Reading mutations in a nanobody against a DUF6894 protein

The target, a DUF6894 domain-containing protein from Fulvimarina manganoxydans, possibly just one domain of it: MTHASGAAMPRFFFHVTNGARELDREGTELPSFEAARAQAVMFGATVLQHQPDLVLNSGSWRVEVTDETGCLLFVIAMLAMSSPQAEAIH

The starting binder, a nanobody: DVQLVESGGGLVQPGGSLRLSCAASESIFRGNFMAWYRQGPGEQRELVAVISSVGIRYYADSVKGRFTISRDNAKNMVYLLMSNLRPEDTAVYYCNRLGGKPWGQGTQVTVSS

Computed backbone of the complex, before any changes:
Amino acid sequence: MTHASGAAMPRFFFHVTNGARELDREGTELPSFEAARAQAVMFGATVLQHQPDLVLNSGSWRVEVTDETGCLLFVIAMLAMSSPQAEAIH
Amino acid sequence: DVQLVESGGGLVQPGGSLRLSCAASESIFRGNFMAWYRQGPGEQRELVAVISSVGIRYYADSVKGRFTISRDNAKNMVYLLMSNLRPEDTAVYYCNRLGGKPWGQGTQVTVSS
């Protein structure tokens, strides 16, 4: 099966937040929404593996995927919450 | 031999711009998340920006809105465009795959009036 050449690939915007808001203004061309969802999960998992403080310092870290119009398509969030007993130790 | 070469650093005034380049071996670059780190005088090395193999990007809060990471997969190159530079951005800048070792020599960026 040959790929349809000349067709514009959709562009997805990956807004990564852990408290401070910043929009992805460049976007990423991917072949489908399914690919964008997979990439958001892989991105979050990979970055957190090497920089867990992104969740530990703010309690949450997420990737929000939008289209070019800003319509929210998908969110993956990672949460870290301590019990009251653990917080008392600090 | 040489697996990571950072370049493009220099002396700039506050508010200025620089573009850093990183040439990486294919084994470090292909299919990997690439990142820029920096280490200021007397400081620990810190993550500045990450770019996935398909171009998804993350930036540290201290540089959001001012720095842009990019990559050229055909040339095994990673770039960091730095705008509106501040004295606090003074550091040696290193590129690597995310979580990678060893480090290259880095490139010095000095922001001074």

The site combines a helical face of the target, including Gln39, Phe43, Thr46, Val47 and His50, with strand residues Phe14 and Val16 and loop residues such as Glu22 and Glu26. Numbering runs sequentially along each chain, without an antibody scheme. Nothing here is measured: all structures and binding effects are computed.

1. Problem: Serine replaces Phe33 (CDR1), isoleucine Ser52 and lysine Ile56 (both CDR2), and phenylalanine Leu98 (CDR3). The first three original residues meet target Phe43, while Leu98 lies against target Thr46, Val47 and His50. Keep, cut or indifferent? Solution: Cut; predicted binding worsens sharply. No reliable complex emerges. Losing an aromatic ring and putting charge on a hydrophobic patch are plausible causes, but neither is isolated.

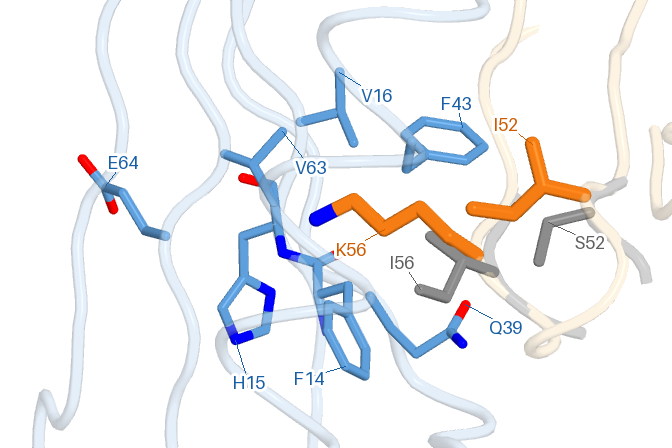
Lys56 and Ile52, overlaid on the earlier pose near target Phe14, Gln39 and Phe43, with old side chains gray, new ones orange and target residues blue. Throughout, dashed lines are the polar contacts of just the one model drawn; the description keeps to bonds found in a majority of the models.

2. Problem: Gly55 in CDR2 grazes target Thr28. Is leucine in its place a predicted upgrade? Solution: No, a large downgrade. Leucine still only grazes Thr28, and binder Tyr59 gains contact with target Glu22. These contacts do not explain the loss; the loop may need glycine's backbone freedom.

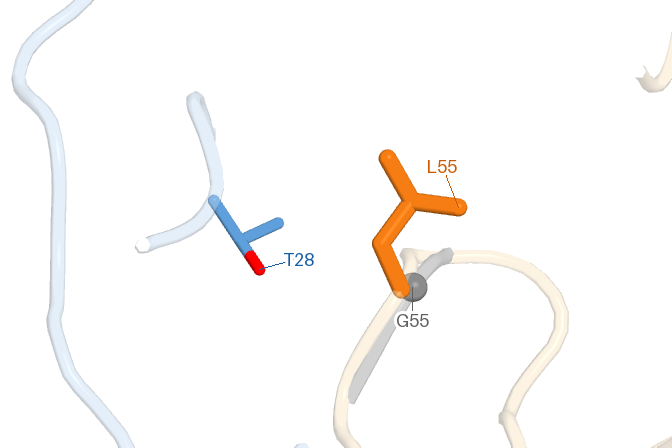
Leucine in place of Gly55, with target Thr28.

3. Problem: Ser52 rests on target Phe43. With glutamine there, is the binder expected to hold more tightly than the best design so far? Solution: No; predicted binding is far weaker, and its placement becomes uncertain. A longer polar side chain probably cannot fit this close to the ring.

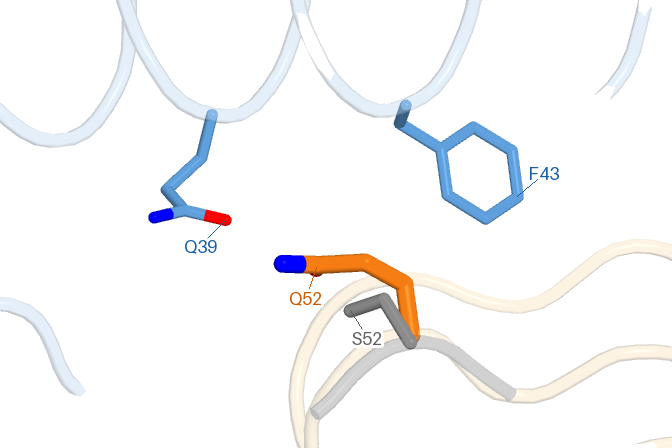
Glutamine in place of Ser52, overlaid on the earlier pose beside target Gln39 and Phe43.

4. Problem: Tryptophan replaces Val50, valine Ser52, threonine Val54 and asparagine Leu98. Val50 skims target Phe43 and Val47, Ser52 meets Phe43, Val54 touches target Leu30 and Gln39, and Leu98 covers the helix. Good or bad for predicted binding? Solution: Very bad. The model finds no convincing arrangement. Crowding by tryptophan or lost hydrophobic packing at binder position 98 could contribute.

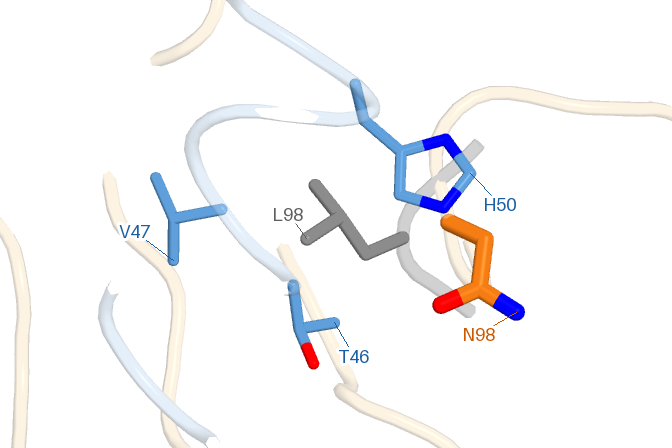
Asparagine in place of Leu98, overlaid on the earlier pose beside target Thr46, Val47 and His50.

5. Problem: Tyr58 in CDR2 lies against target Val16, Phe43 and Leu54. Could you check whether histidine in its place makes a stronger predicted partner? Solution: No, a weaker one. Histidine retains those neighbours and hydrogen-bonds to target Glu22, which binder Tyr59 now touches too. A smaller, more polar ring probably suits this hydrophobic pocket less well, despite the added bond.

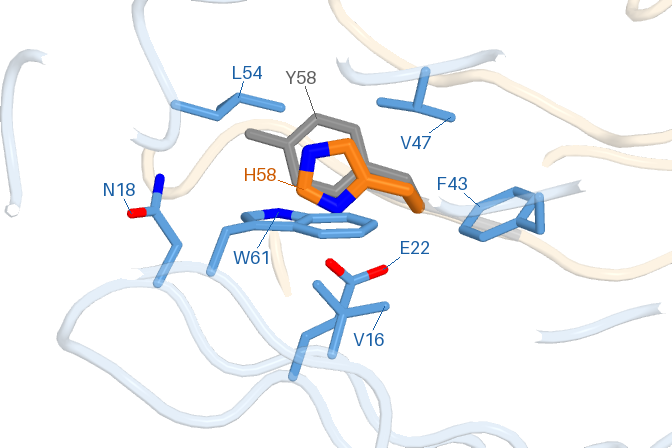
Histidine in place of Tyr58, among target Val16, Glu22, Phe43 and Leu54.

6. Problem: Gly99 in CDR3 brushes target His50. Might glutamine in its place weaken predicted binding? Solution: Yes, it gives a weaker binder. Glutamine packs against His50, but binder Phe33 loses target Val47, suggesting that the added bulk disturbs neighbouring packing.

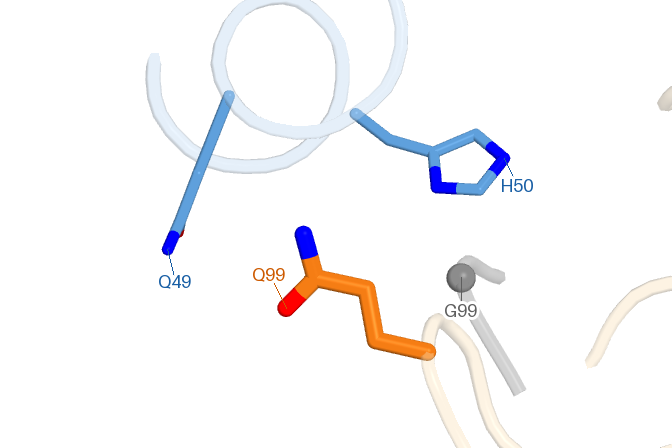
Glutamine in place of Gly99, with target Gln49 and His50.

7. Problem: Tryptophan replaces Ile56, isoleucine Tyr58, lysine Tyr59 and asparagine Leu98. Ile56 contacts target Phe14, Gln39 and Phe43, Tyr58 occupies its pocket, Tyr59 skims target Glu22, and Leu98 covers the helix. What is your call: keep, cut or indifferent? Solution: Cut; computed binding falls steeply, leaving no trustworthy pose. Three hydrophobic contacts are reshaped at once, so blame cannot be assigned.

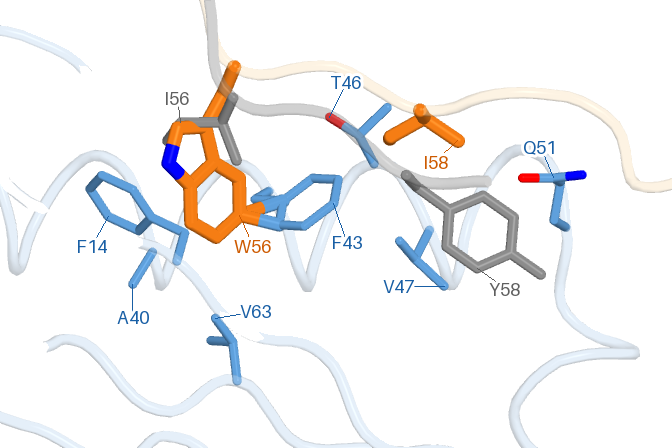
Trp56 and Ile58, with target Phe14, Phe43 and Val47.

8. Problem: Tryptophan replaces Phe33, asparagine Ser52, serine Arg57 and isoleucine Leu98. Arg57 forms a salt bridge with target Glu26, and the others lie along the helix from target Phe43 to His50. Is this a predicted upgrade? Solution: No, a severe downgrade, with the docking unresolved. Serine cannot supply the salt bridge, and the larger residues at 33 and 52 may crowd the helix.

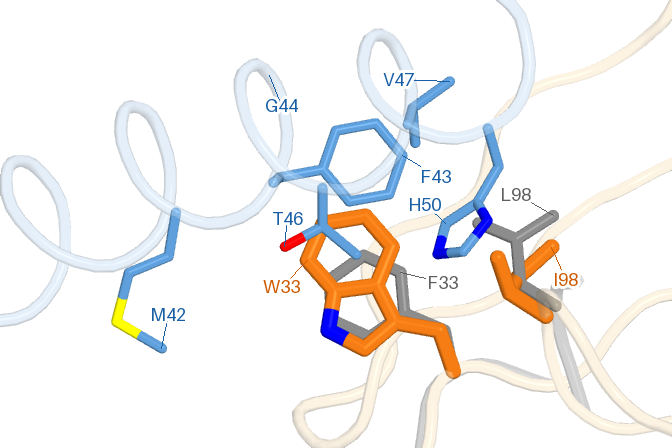
Trp33 and Ile98, overlaid on the earlier pose near target Phe43, Thr46, Val47 and His50.

9. Problem: Arginine replaces Phe33, proline Gly55, methionine Ile56 and alanine Arg57. Phe33 and Ile56 share target Phe43, Gly55 lies near target Thr28, and Arg57 pairs with target Glu26. Does the variant bind more tightly in the model? Solution: No; predicted binding is much weaker, without a dependable complex. Charge on the hydrophobic face, a stiffened loop and the missing salt bridge are all suspects.

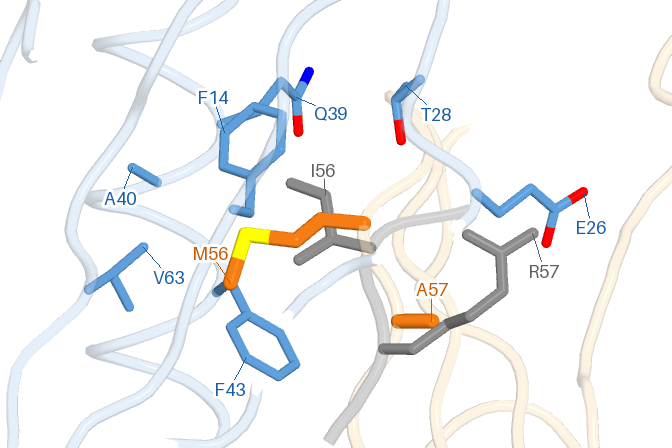
Met56 and Ala57, with target Phe14, Glu26, Gln39 and Phe43.

10. Problem: Tyr59 in CDR2 makes only slight contact with target Glu22. Is histidine in its place good or bad for predicted binding? Solution: Good. His59 packs against Glu22 and makes two kinds of hydrogen bond to it, one involving backbone. A compact hydrogen-bond donor seems well matched to this acidic loop residue. His59 is carried forward.

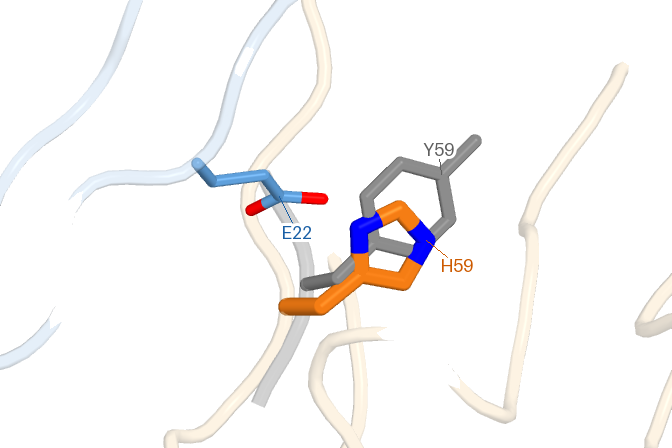
Histidine in place of Tyr59, with target Glu22.

11. Problem: Phe33 touches target Phe43, Thr46 and Val47. Can you check whether isoleucine in its place makes a stronger predicted partner? Solution: No, a roughly equivalent one. Isoleucine keeps Phe43 and Thr46 but loses Val47, while binder Val50 settles against Phe43, perhaps compensating. Phe33 stays.

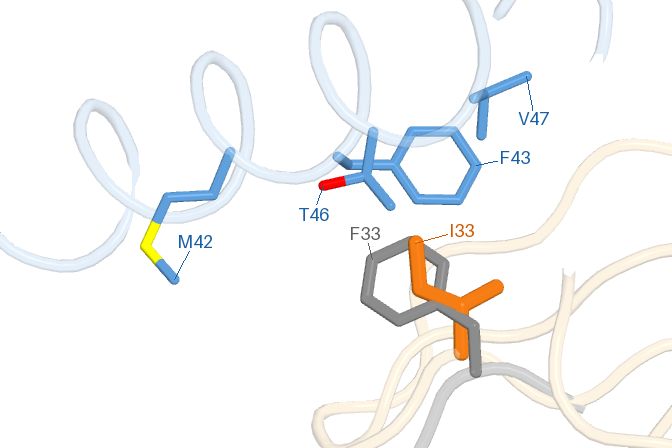
Isoleucine in place of Phe33, with target Phe43, Thr46 and Val47.

12. Problem: Asparagine replaces Ile56, leucine Tyr58, glutamate His59 and proline Gly99. Ile56 and Tyr58 cover the hydrophobic patch, Tyr58 now reaching target Trp61; His59 bonds to target Glu22, and Gly99 skims target His50. Would you expect a weaker binder? Solution: Yes, far weaker in the prediction, with no credible pose. Glutamate may repel Glu22 and asparagine may suit the patch poorly, though neither is tested alone.

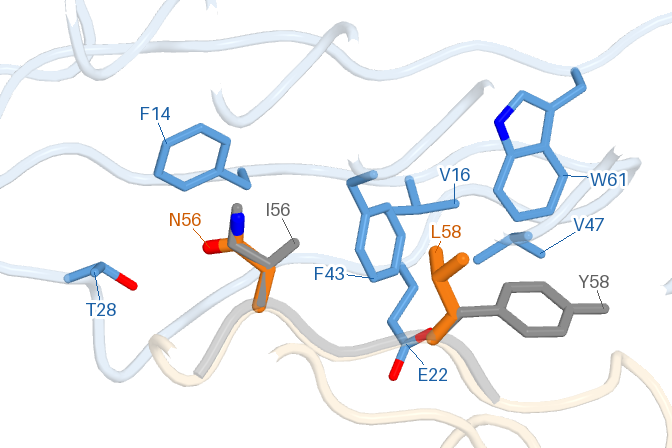
Leu58 and Asn56, overlaid on the earlier pose near target Phe14, Val16, Phe43 and Trp61.

13. Problem: Leucine replaces Ile56, which touches target Phe14, Gln39 and Phe43, and phenylalanine replaces Tyr58, which touches target Val16, Phe43, Leu54 and Trp61. Keep, cut or indifferent? Solution: Keep; predicted binding improves. Leu56 retains the same partners, Phe58 retains all but Trp61, and binder Lys64 gains a hydrogen bond to the backbone of target Asn18. Reshaping one side chain and dropping a hydroxyl from the other may refine the hydrophobic fit. Both go forward, sharing the credit.

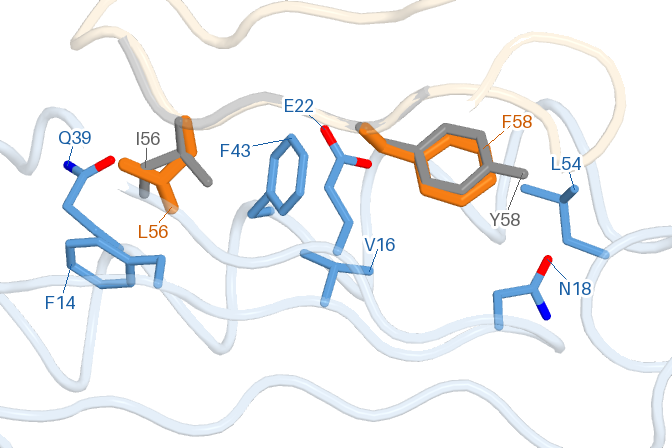
Phe58 and Leu56, with target Phe14, Val16, Gln39, Phe43 and Leu54.

14. Problem: Leucine replaces Phe33, on the helix around target Phe43, and methionine replaces Arg57, the partner of target Glu26. Is the pair a predicted upgrade? Solution: No, a major downgrade, and the binder's position is uncertain. Since isoleucine is tolerated at 33 in trial 11, the lost salt bridge is the likelier cause, though unproven.

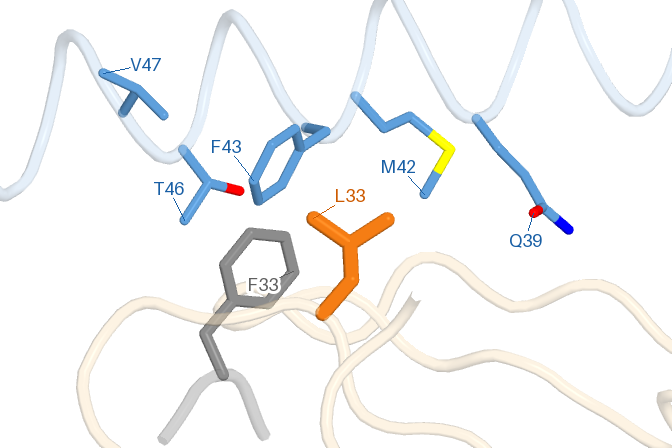
Leucine in place of Phe33, with target Phe43, Thr46 and Val47.

15. Problem: Isoleucine again replaces Phe33, which touches target Phe43, Thr46 and Val47, now alongside Leu56 and Phe58. Is binding predicted to be tighter than in the best design so far? Solution: No, weaker. Once more Val47 is lost and binder Val50 gains Phe43. The contact changes match trial 11, so they do not explain the different outcome.

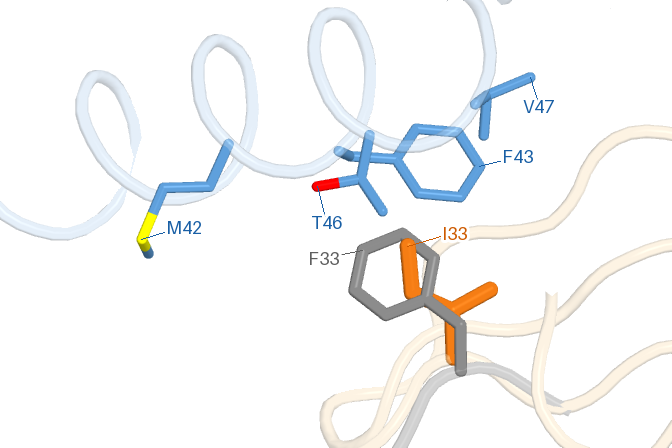
Isoleucine in place of Phe33, beside target Met42, Phe43, Thr46 and Val47.

16. Problem: Isoleucine replaces Phe33, prolines replace Val50 and Val54, and glutamate replaces Lys101 in CDR3. Phe33 sits on the helix, Val50 skims target Phe43 and Val47, Val54 touches target Thr28 and Gln39, and Lys101 has no lasting contact. Good or bad for predicted binding? Solution: Good. Ile33 gives up Val47, but Pro50 packs on both Phe43 and Val47, and binder Phe58 also reaches Val47. Pro54 keeps only Gln39, and Glu101 stays clear of the target. The neighbours may fill the space that isoleucine leaves, but no single mutation earns the credit. All four go forward.

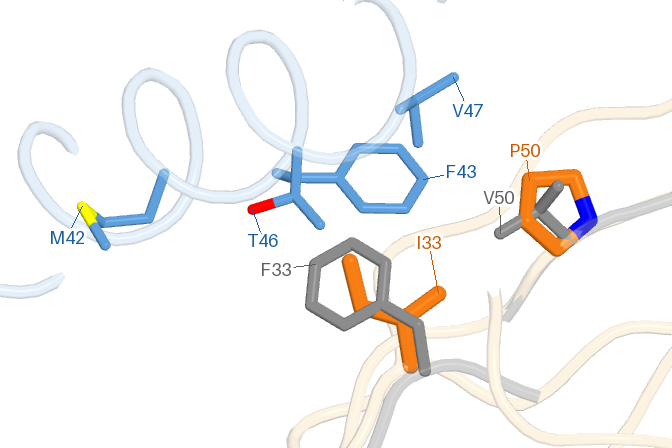
Ile33 and Pro50, with target Phe43, Thr46 and Val47.

17. Problem: Phenylalanine replaces Gly55, at the edge of target Thr28, and aspartate replaces Arg57, paired with target Glu26. Could you check whether this gives a stronger predicted partner? Solution: No, a far weaker one, which the model cannot place reliably. Aspartate probably repels Glu26, and bulk at 55 is already costly in trial 2.

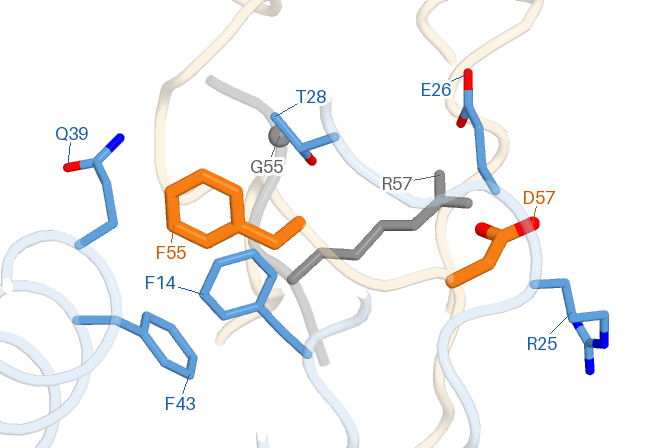
Phe55 and Asp57, with target Glu26 and Thr28.

18. Problem: Leucine replaces Gly55, near target Thr28, and tryptophan replaces Leu56, which contacts target Phe14, Gln39 and Phe43. Might this weaken predicted binding? Solution: Yes, greatly, and no clear pose remains. Leu55 alone is damaging in trial 2, so any added crowding from tryptophan is conjecture.

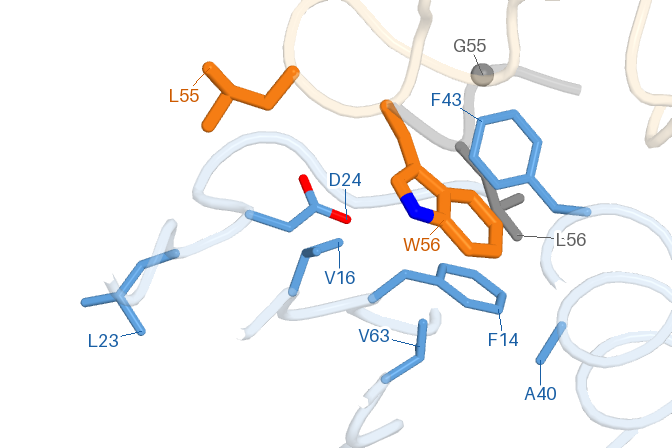
Trp56 and Leu55, with target Phe14, Val16 and Phe43.

The best design overall comes from trial 16: DVQLVESGGGLVQPGGSLRLSCAASESIFRGNIMAWYRQGPGEQRELVAPISSPGLRFHADSVKGRFTISRDNAKNMVYLLMSNLRPEDTAVYYCNRLGGEPWGQGTQVTVSS

It carries Ile33, Pro50, Pro54, Leu56, Phe58, His59 and Glu101. Its predicted binding is far better than the starting binder's, and its interface is modelled with confidence.

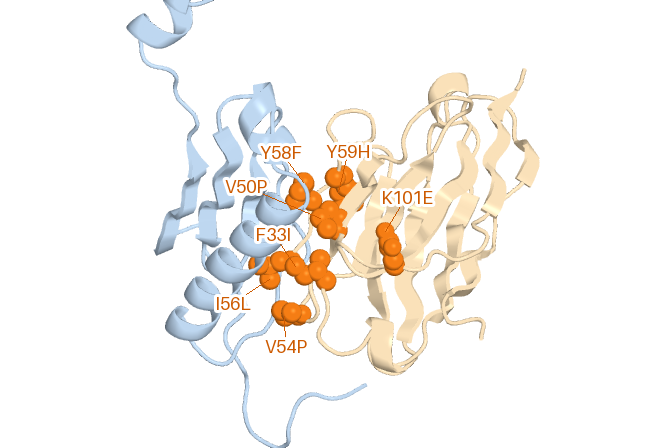
The whole final complex, with the target pale blue, the binder pale orange and side chains that differ from the start as orange spheres.

The predictions favor a close hydrophobic fit around target Phe43, supplied by binder Ile33, Pro50, Leu56 and Phe58, with small Ser52 alongside. Phe58 also spans target Val16, Val47, Leu54 and Trp61, while Leu98 covers target Thr46, Val47 and His50. Isoleucine at 33 is favored only together with its companion mutations.

At the polar edge, the predictions favor a positive Arg57 opposite target Glu26 and a hydrogen-bonding His59 at target Glu22. Framework residues Asp61 and Lys64 add hydrogen bonds to the target loop around Asn18 and Ala20.

In the binder, they argue against bulk at Gly55, glutamine at 52 or 99, and histidine at 58. Every variant lacking Arg57 or Leu98 also fares much worse in the model, although each carries other mutations too.